Minibinder mutations against an HTH merR-type domain-containing protein

A helical tryptophan, with side chains from two binder helices gathered around it, was the landmark of the site on this target, an HTH merR-type domain-containing protein. Every structure and binding outcome described here was computed, and none was measured.

Target sequence: MQAITIGEASRRTGWSPRMLRYLEQTGLVAPRRTNASYRRYGIRELNQLSALGELRRRFGVELSELTFALRLRRDPELRAAVETWLEGTSVPASDDVSPAWFEWEQRKHERLLAARDAA

Starting binder sequence: SEEEEKKKVEELLEKQEEKAEEVAKSVKNKEAFREVVKEILEIAKKALKKGKYEEARFLPRYLWDFFNAGFSQ

Predicted complex (target, then binder):
Amino acid sequence: MQAITIGEASRRTGWSPRMLRYLEQTGLVAPRRTNASYRRYGIRELNQLSALGELRRRFGVELSELTFALRLRRDPELRAAVETWLEGTSVPASDDVSPAWFEWEQRKHERLLAARDAA
Amino acid sequence: SEEEEKKKVEELLEKQEEKAEEVAKSVKNKEAFREVVKEILEIAKKALKKGKYEEARFLPRYLWDFFNAGFSQ
Repeated sequence: MQAITIGEASRRTGWSPRMLRYLEQTGLVAPRRTNASYRRYGIRELNQLSALGELRRRFGVELSELTFALRLRRDPELRAAVETWLEGTSVPASDDVSPAWFEWEQRKHERLLAARDAA
Repeated sequence: SEEEEKKKVEELLEKQEEKAEEVAKSVKNKEAFREVVKEILEIAKKALKKGKYEEARFLPRYLWDFFNAGFSQ
């Protein structure tokens, strides 16, 4: 079991502790809690933080634009519909695949490995 | 050219919007589905307006992967 504190998650990911609390409050990142309200950030939460960071830095996405879609995480039928909608629109299978997409996928894998190693 | 790339991305987003309406025909909660589609495409269109053509092209898929990853890991 690997879990780090909000302070260590802040240092690892570059998100301020204030922003980490905001992300928890909105549900974009939902770290598990131990006794006495200690937040625990595992590999799943670090992945979410890394992805949010890339969406914000690379793609200019505002966090407020994402909260409406948390419904996707709790509604399997809606998720399946969105998957059907986006099926066949994957760019990685095209000869014209953007370097940004491959870079993002590779960075996601590297962030996962780094998070595991730090524990 | 820049204008050609912009036109290609505009056409892709238009096709995605059309595909969404086709998918909506078989969705029970059409209103919720259309709302999500609208929000995803608005984010991509915003990037397009900022001249981020490559990013706008990938944004719907990127957003989906972010939301889906929260359940896979």

The binder had 73 residues and three helices. Helices 1 and 2 met that tryptophan, target Trp85, while helix 3 lay against target Leu55, Phe59, Ala69 and Leu72. Each variant was made from, and compared with, the best design so far, called the template. All mutations were in the binder.

In the model, p.Val37Arg + p.Phe67Ile appeared to leave binding no better or worse. Binder Arg37 in helix 2 rested on target Trp85 as valine had. In helix 3, binder Ile67 stayed against target Ala69 and Leu72 and traded Leu66 for Phe68, one nonpolar neighbor for another. The starting design remained the template.

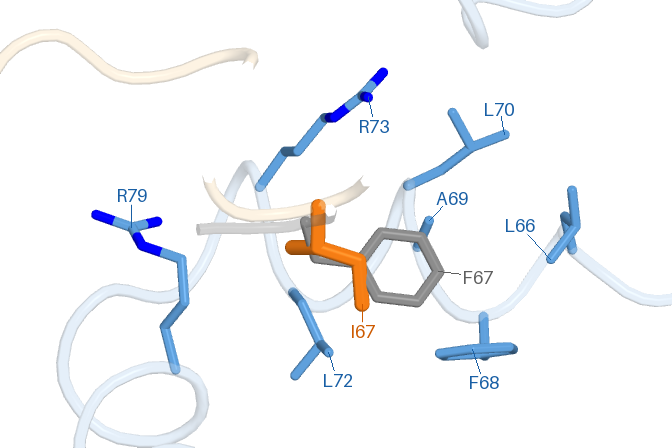
Binder p.Phe67Ile, with the old side chain gray, the new one orange, and target residues including Leu66, Phe68, Ala69 and Leu72 blue. In every panel, a dashed line is a polar contact in that particular model; the discussion ignores those that don't recur across predictions.

Predicted affinity after p.Ala20Phe + p.Tyr62Phe turned out essentially unchanged, and neither was kept. Binder Ala20 in helix 1 had sat against target Trp85, which the larger ring only grazed. In helix 3, binder Phe62 retained target Phe59 and Trp101 and added Leu55, suggesting that the tyrosine hydroxyl was dispensable.

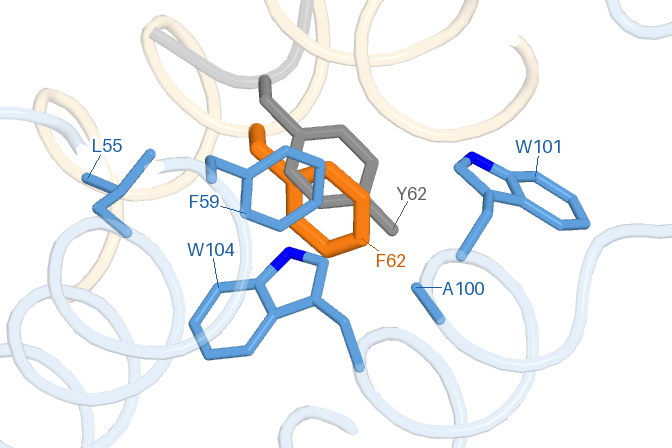
Binder p.Tyr62Phe beside target Leu55, Phe59 and Trp101.

Grafting p.Leu41Phe + p.Pro60Ile + p.Tyr62Leu onto the template greatly loosened its predicted grip, and the variant was dropped. Binder Leu41 had touched target Trp85, binder Pro60 had skimmed target Leu86, and binder Tyr62 had met target Phe59 and Trp101. The variant could not be placed reliably, so no new contacts explained the loss. Replacing the proline may have reshaped helix 3.

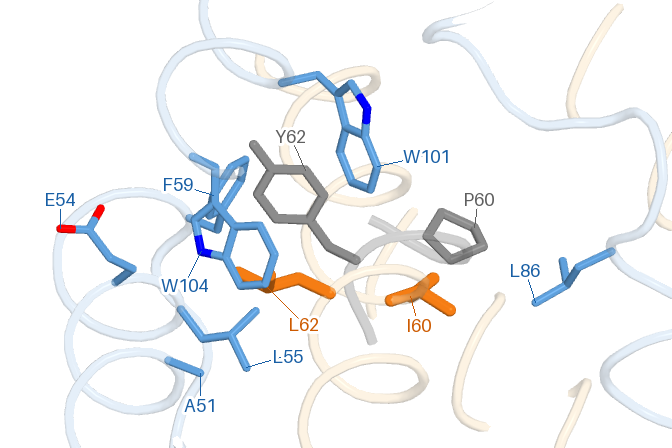
Binder p.Tyr62Leu + p.Pro60Ile, laid onto the template's pose, near target Phe59, Leu86 and Trp101.

The computed effect of p.Ala32Met + p.Glu39Ala + p.Phe71Gln on binding was negligible, leaving the template as it was. In helix 2, binder Met32 kept target Leu78 and reached Arg71, while binder Ala39 still touched target Phe68. Binder Gln71, in the tail after helix 3, lay against target Arg73 as phenylalanine had, so that contact apparently needed no ring.

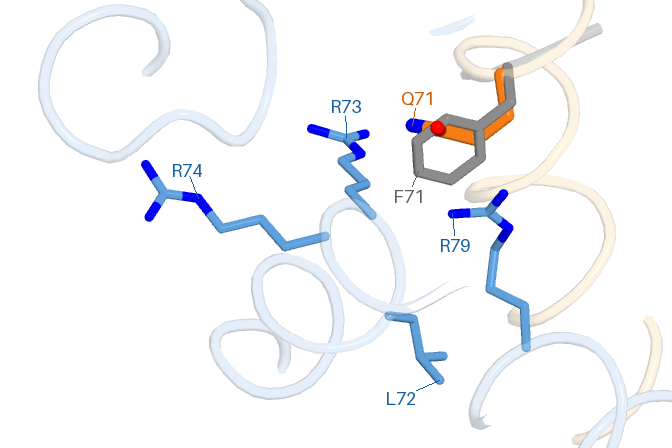
Binder p.Phe71Gln near target Arg73, Arg74 and Arg79.

The set p.Lys28Arg + p.Phe33Lys + p.Arg61Lys was a heavy loser for predicted binding and was discarded. Binder Phe33 in helix 2 had nestled among target Leu78, Ala81, Val82 and Trp85, whereas binder Lys28 and Arg61 had hardly reached the target. No trustworthy arrangement of the complex emerged. Putting a charge into that nonpolar patch seemed a likelier cause than the two conservative swaps.

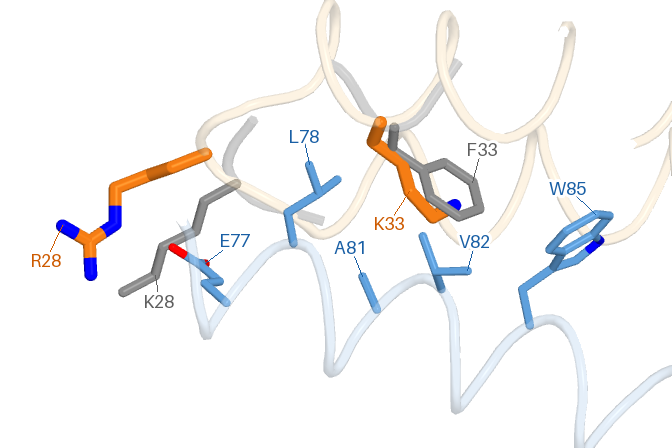
Binder p.Phe33Lys + p.Lys28Arg with target Glu77, Leu78, Ala81, Val82 and Trp85.

As modelled, p.Lys19Tyr + p.Ala32Glu + p.Glu39Val left binding about the same and was not adopted. Binder Tyr19 in helix 1 extended lysine's contact with target Trp85 to Gly88 and Thr89, and binder Val39 stayed on target Phe68. Binder Glu32 added target Arg71 but approached the like-charged Asp75, possibly offsetting any benefit.

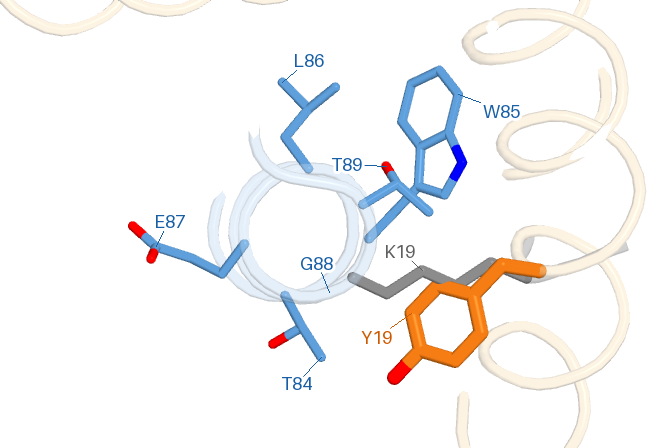
Binder p.Lys19Tyr beside target Trp85, Gly88 and Thr89.

Computed affinity following p.Leu59Trp + p.Phe67Tyr came out level, so the template stood. Binder Trp59 in helix 3 kept target Phe59 and exchanged Val61 for Leu55. Binder Tyr67 held target Leu72 but left Leu66 and Ala69 for Arg79 and Glu83, more polar company for its hydroxyl. The bigger side chains seemed to relocate contacts without improving them.

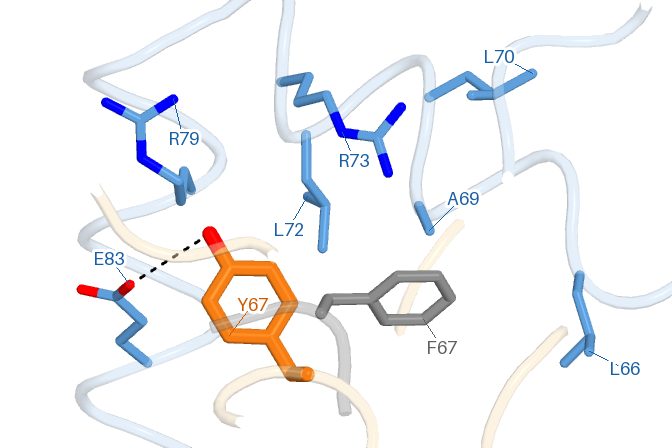
Binder p.Phe67Tyr among target Ala69, Leu72, Arg79 and Glu83.

Adding p.Glu39Ile + p.Gln73Asp to the template left its predicted grip much as before, and both were set aside. Binder Ile39 leaned on target Phe68 as glutamate had. The binder's terminal residue, previously without a steady partner, formed a salt bridge to target Arg32 once it became aspartate. Such pairs at a mobile chain end often contribute little.

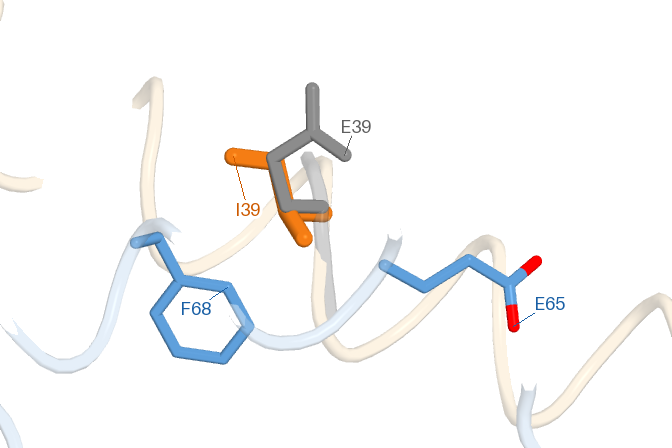
Binder p.Glu39Ile next to target Glu65 and Phe68.

For p.Glu55Trp + p.Phe67Leu, the predicted effect on binding was close to null, and the template stayed. Binder Trp55 in helix 3 found only target Phe59, which glutamate had already touched. Binder Leu67 kept target Ala69 and gained Phe68 but gave up Leu66 and Leu72, apparently an even exchange.

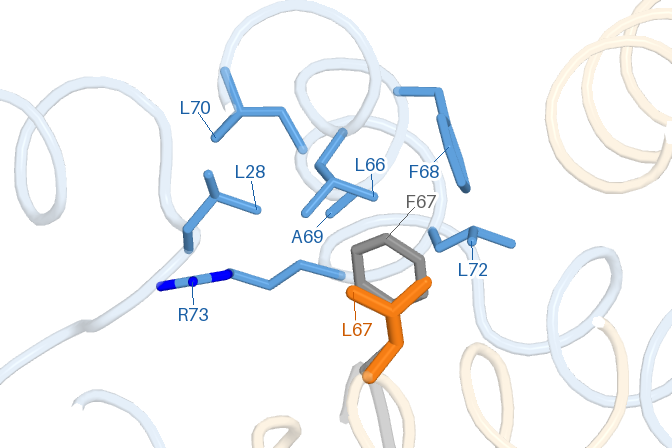
Binder p.Phe67Leu with target Leu66, Phe68, Ala69 and Leu72.

The combination p.Lys28Glu + p.Phe33Trp + p.Lys52Gln counted as neutral for modelled binding and was not retained. Binder Trp33 occupied the same nonpolar patch as phenylalanine, which evidently had room for it. In the loops, binder Gln52 settled against target Phe59, and binder Glu28 made a backbone hydrogen bond to target Glu77 at the price of bringing like charges together.

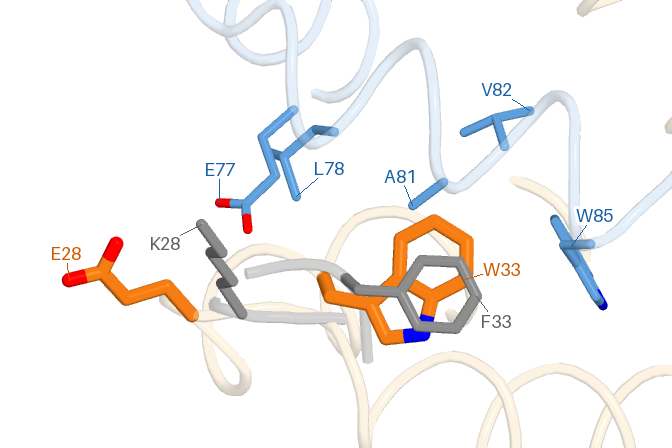
Binder p.Phe33Trp + p.Lys28Glu near target Glu77, Leu78, Val82 and Trp85.

In the model, p.Leu41Phe + p.Tyr62Met seemed neither to help nor to harm binding, and the template was unchanged. Binder Phe41 in helix 2 remained on target Trp85. Flexible binder Met62 preserved contact with target Phe59 and Trp101 and added Trp104. This tolerance cast suspicion on p.Pro60Ile in the earlier variant, although p.Tyr62Leu could not be cleared.

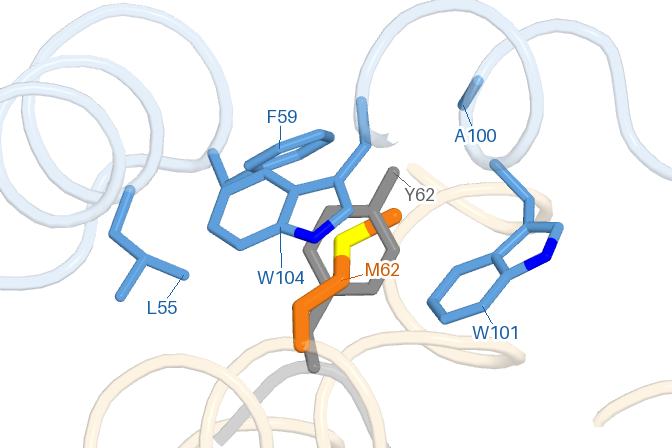
Binder p.Tyr62Met among target Phe59, Trp101 and Trp104.

Expected affinity with p.Lys52Trp + p.Tyr62Val turned out similar, and neither went forward. Binder Trp52 lay against target Phe59 and Gly60, which lysine had merely brushed. Binder Val62 reached the same aromatic cluster as methionine had, again suggesting that a nonpolar side chain could stand in for tyrosine.

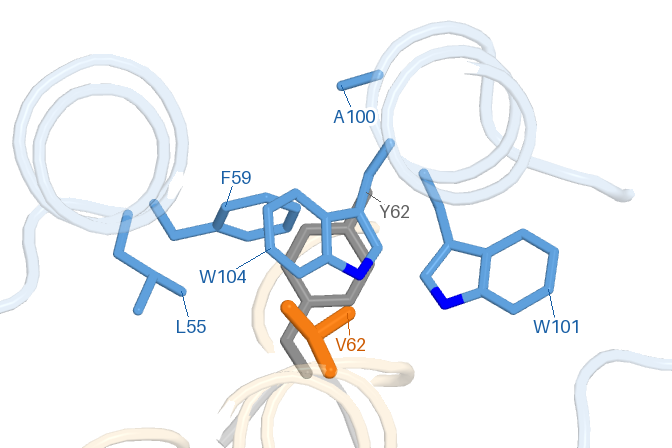
Binder p.Tyr62Val facing target Phe59, Trp101 and Trp104.

Grafting p.Lys19Phe + p.Phe67Ala onto the template greatly improved its predicted grip, and this variant became the template. Binder Phe19 spread beyond target Trp85 to Gly88 and Thr89. Binder Ala67 lost target Leu66 but kept Ala69 and Leu72, and its backbone hydrogen-bonded to target Arg73. Nearby, binder Leu63 gained target Phe68 and binder Phe66 gained target Leu28, as though removing bulk had let helix 3 seat more closely. Tyrosine at binder position 19 had made the same contacts without a gain, which hinted at a role for the alanine, but neither mutation was tested alone.

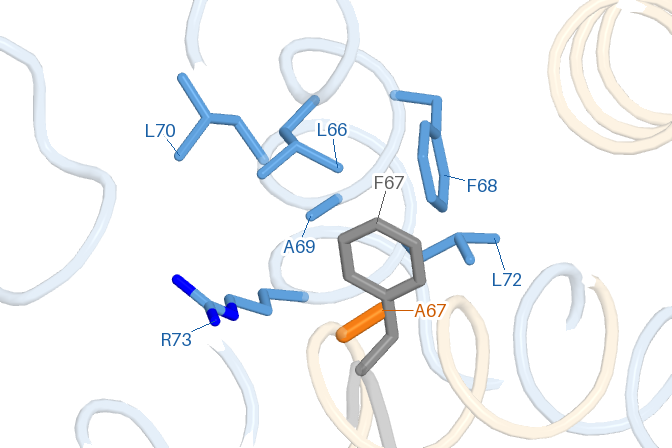
Binder p.Phe67Ala beside target Ala69, Leu72 and Arg73.

The computed effect of p.Phe19Tyr + p.Val36Glu + p.Ile40Trp on binding was unfavorable, so the template was retained. Binder Tyr19 matched phenylalanine's contacts. In helix 2, binder Glu36 left target Phe68 and paired with Arg71 while lying against Leu72 and Leu78. Binder Trp40 added target Leu72 and Val82 to Phe68 and Trp85. A carboxylate among leucines, or crowding by the indole, may have outweighed the new contacts.

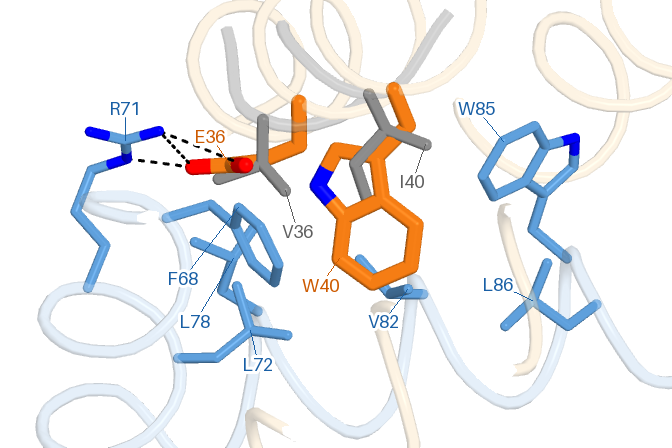
Binder p.Val36Glu + p.Ile40Trp with target Phe68, Arg71, Leu72 and Trp85.

The pair p.Phe58Glu + p.Trp64Phe was neutral for predicted binding and was passed over. In helix 3, binder Glu58 gave up target Trp101 for a salt bridge with Arg58 and contact with Phe59, perhaps a fair trade. Binder Phe64 lost target Leu72 but still covered Arg79, Val82, Glu83 and Leu86, so the smaller ring seemed sufficient.

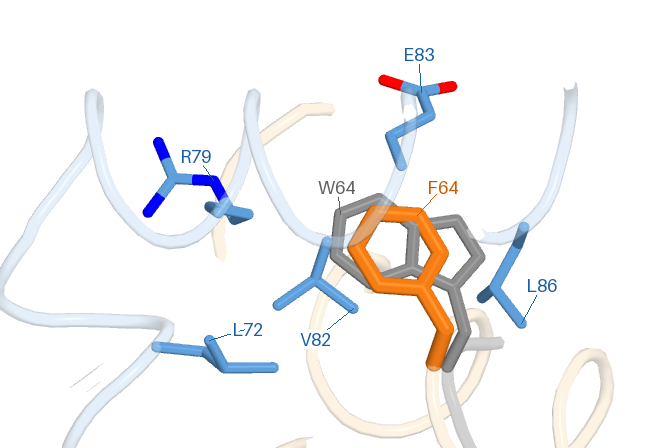
Binder p.Trp64Phe against target Arg79, Val82, Glu83 and Leu86.

As modelled, p.Ile40Gln + p.Phe58Tyr + p.Asp65Glu left the design worse at binding, and it was rejected. Binder Gln40 put a polar amide where isoleucine had met target Phe68 and Trp85. Binder Tyr58 slipped off target Trp101, and binder Glu65 moved from target Trp104 to Phe102, near the negative Glu103. Any of these could have contributed.

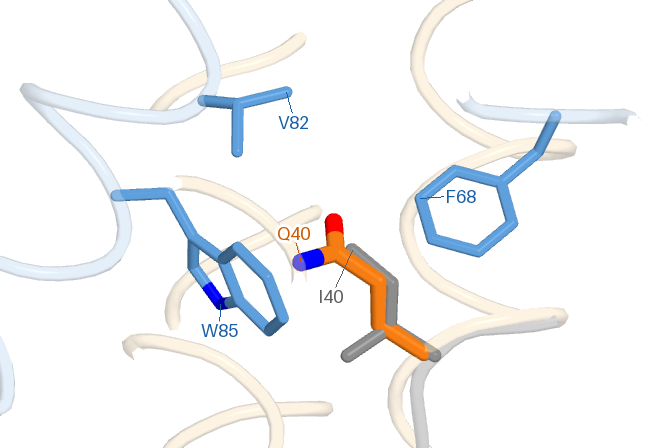
Binder p.Ile40Gln near target Phe68, Val82 and Trp85.

Predicted affinity following p.Trp64Phe + p.Ala69Ile + p.Phe71Ala turned out higher, and all three entered the template. Binder Phe64 again kept tryptophan's partners except target Leu72. In the tail, binder Ile69 stayed on target Asn47 and Gln48 and added a backbone hydrogen bond to Arg73. Binder Ala71 released target Arg44 but kept Arg73 and Arg79, both of which now hydrogen-bonded with binder Ser72. Since p.Trp64Phe had also appeared in a neutral variant, a better-seated tail was a plausible but unproven explanation.

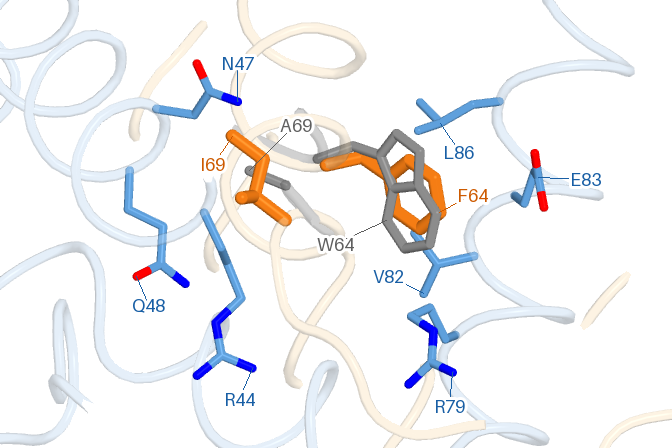
Binder p.Trp64Phe + p.Ala69Ile with target Asn47, Gln48, Arg79 and Val82.

Introducing p.Phe33Val + p.Glu54His + p.Arg57Tyr left the template's computed grip about the same, and none was kept. Binder Val33 scarcely reached the patch that phenylalanine had filled. In helix 3, binder His54 went from glutamate's glancing contacts to a hydrogen bond with target Trp101. Binder Tyr57 exchanged a salt bridge to target Asp96 for packing against Val91 and Trp101. Gains there may have balanced the lost ring.

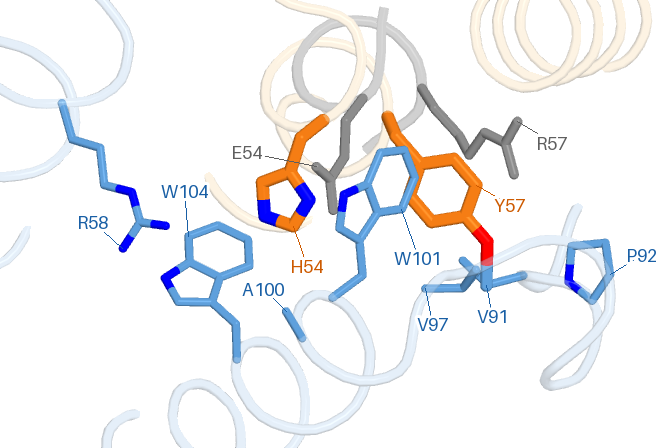
Binder p.Arg57Tyr + p.Glu54His near target Val91, Trp101 and Trp104.

For p.Phe58Val + p.Phe66Ile, the predicted effect on binding was unfavorable, and the template stood. Binder Val58 left target Ser98 and Trp101 for Phe59. Binder Phe66 in helix 3 had spanned target Leu28, Gln48, Leu52, Leu55 and Ala69, whereas isoleucine reached only Ala51 and Leu55. The tail also lost backbone hydrogen bonds to target Gln48 and Arg73. Because glutamate had been tolerated at binder position 58, the underfilled pocket at position 66 seemed the likelier cause.

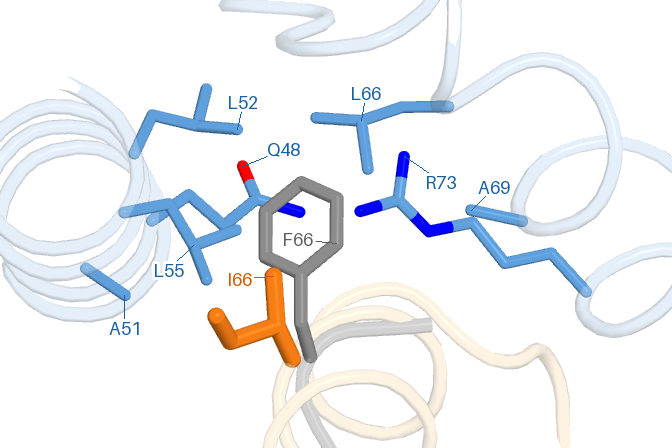
Binder p.Phe66Ile among target Gln48, Ala51, Leu52 and Leu55.

The best design overall carried p.Lys19Phe + p.Trp64Phe + p.Phe67Ala + p.Ala69Ile + p.Phe71Ala. Its predicted binding was far better than that of the starting design, and its interface was modelled with confidence.

Final binder sequence: SEEEEKKKVEELLEKQEEFAEEVAKSVKNKEAFREVVKEILEIAKKALKKGKYEEARFLPRYLFDFANIGASQ

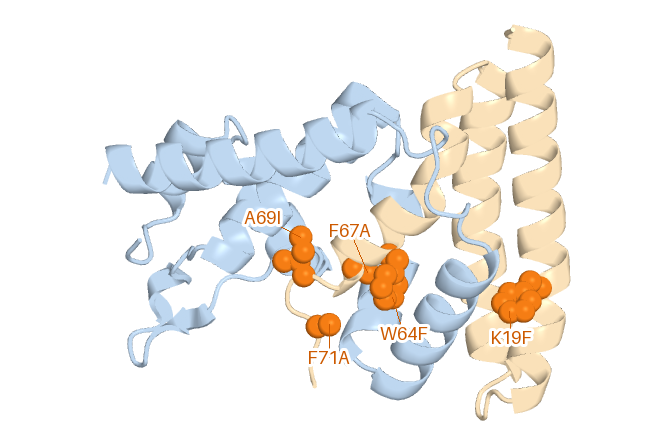
The whole final complex, with the target pale blue, the binder pale orange, and side chains that differ from the start as orange spheres.

The predictions favored a nonpolar collar around target Trp85, formed by binder Phe19, Phe33 and Ile40, with binder Val36 alongside on target Phe68 and Leu72. On binder helix 3 they favored aromatic rings at positions 64 and 66 next to a small alanine at 67. In the binder's tail they favored Ile69 and Ala71, accompanied by backbone hydrogen bonds with target Gln48, Arg73 and Arg79. Binder positions 39 and 62 accepted several side chains, and extra salt bridges brought no evident gain.

The predictions argued against charged or polar residues at binder positions 33, 36 and 40, extra bulk at 40, loss of the ring at 66, and possibly replacement of binder Pro60. Because mutations always came in groups, each of these single-position preferences remained an inference.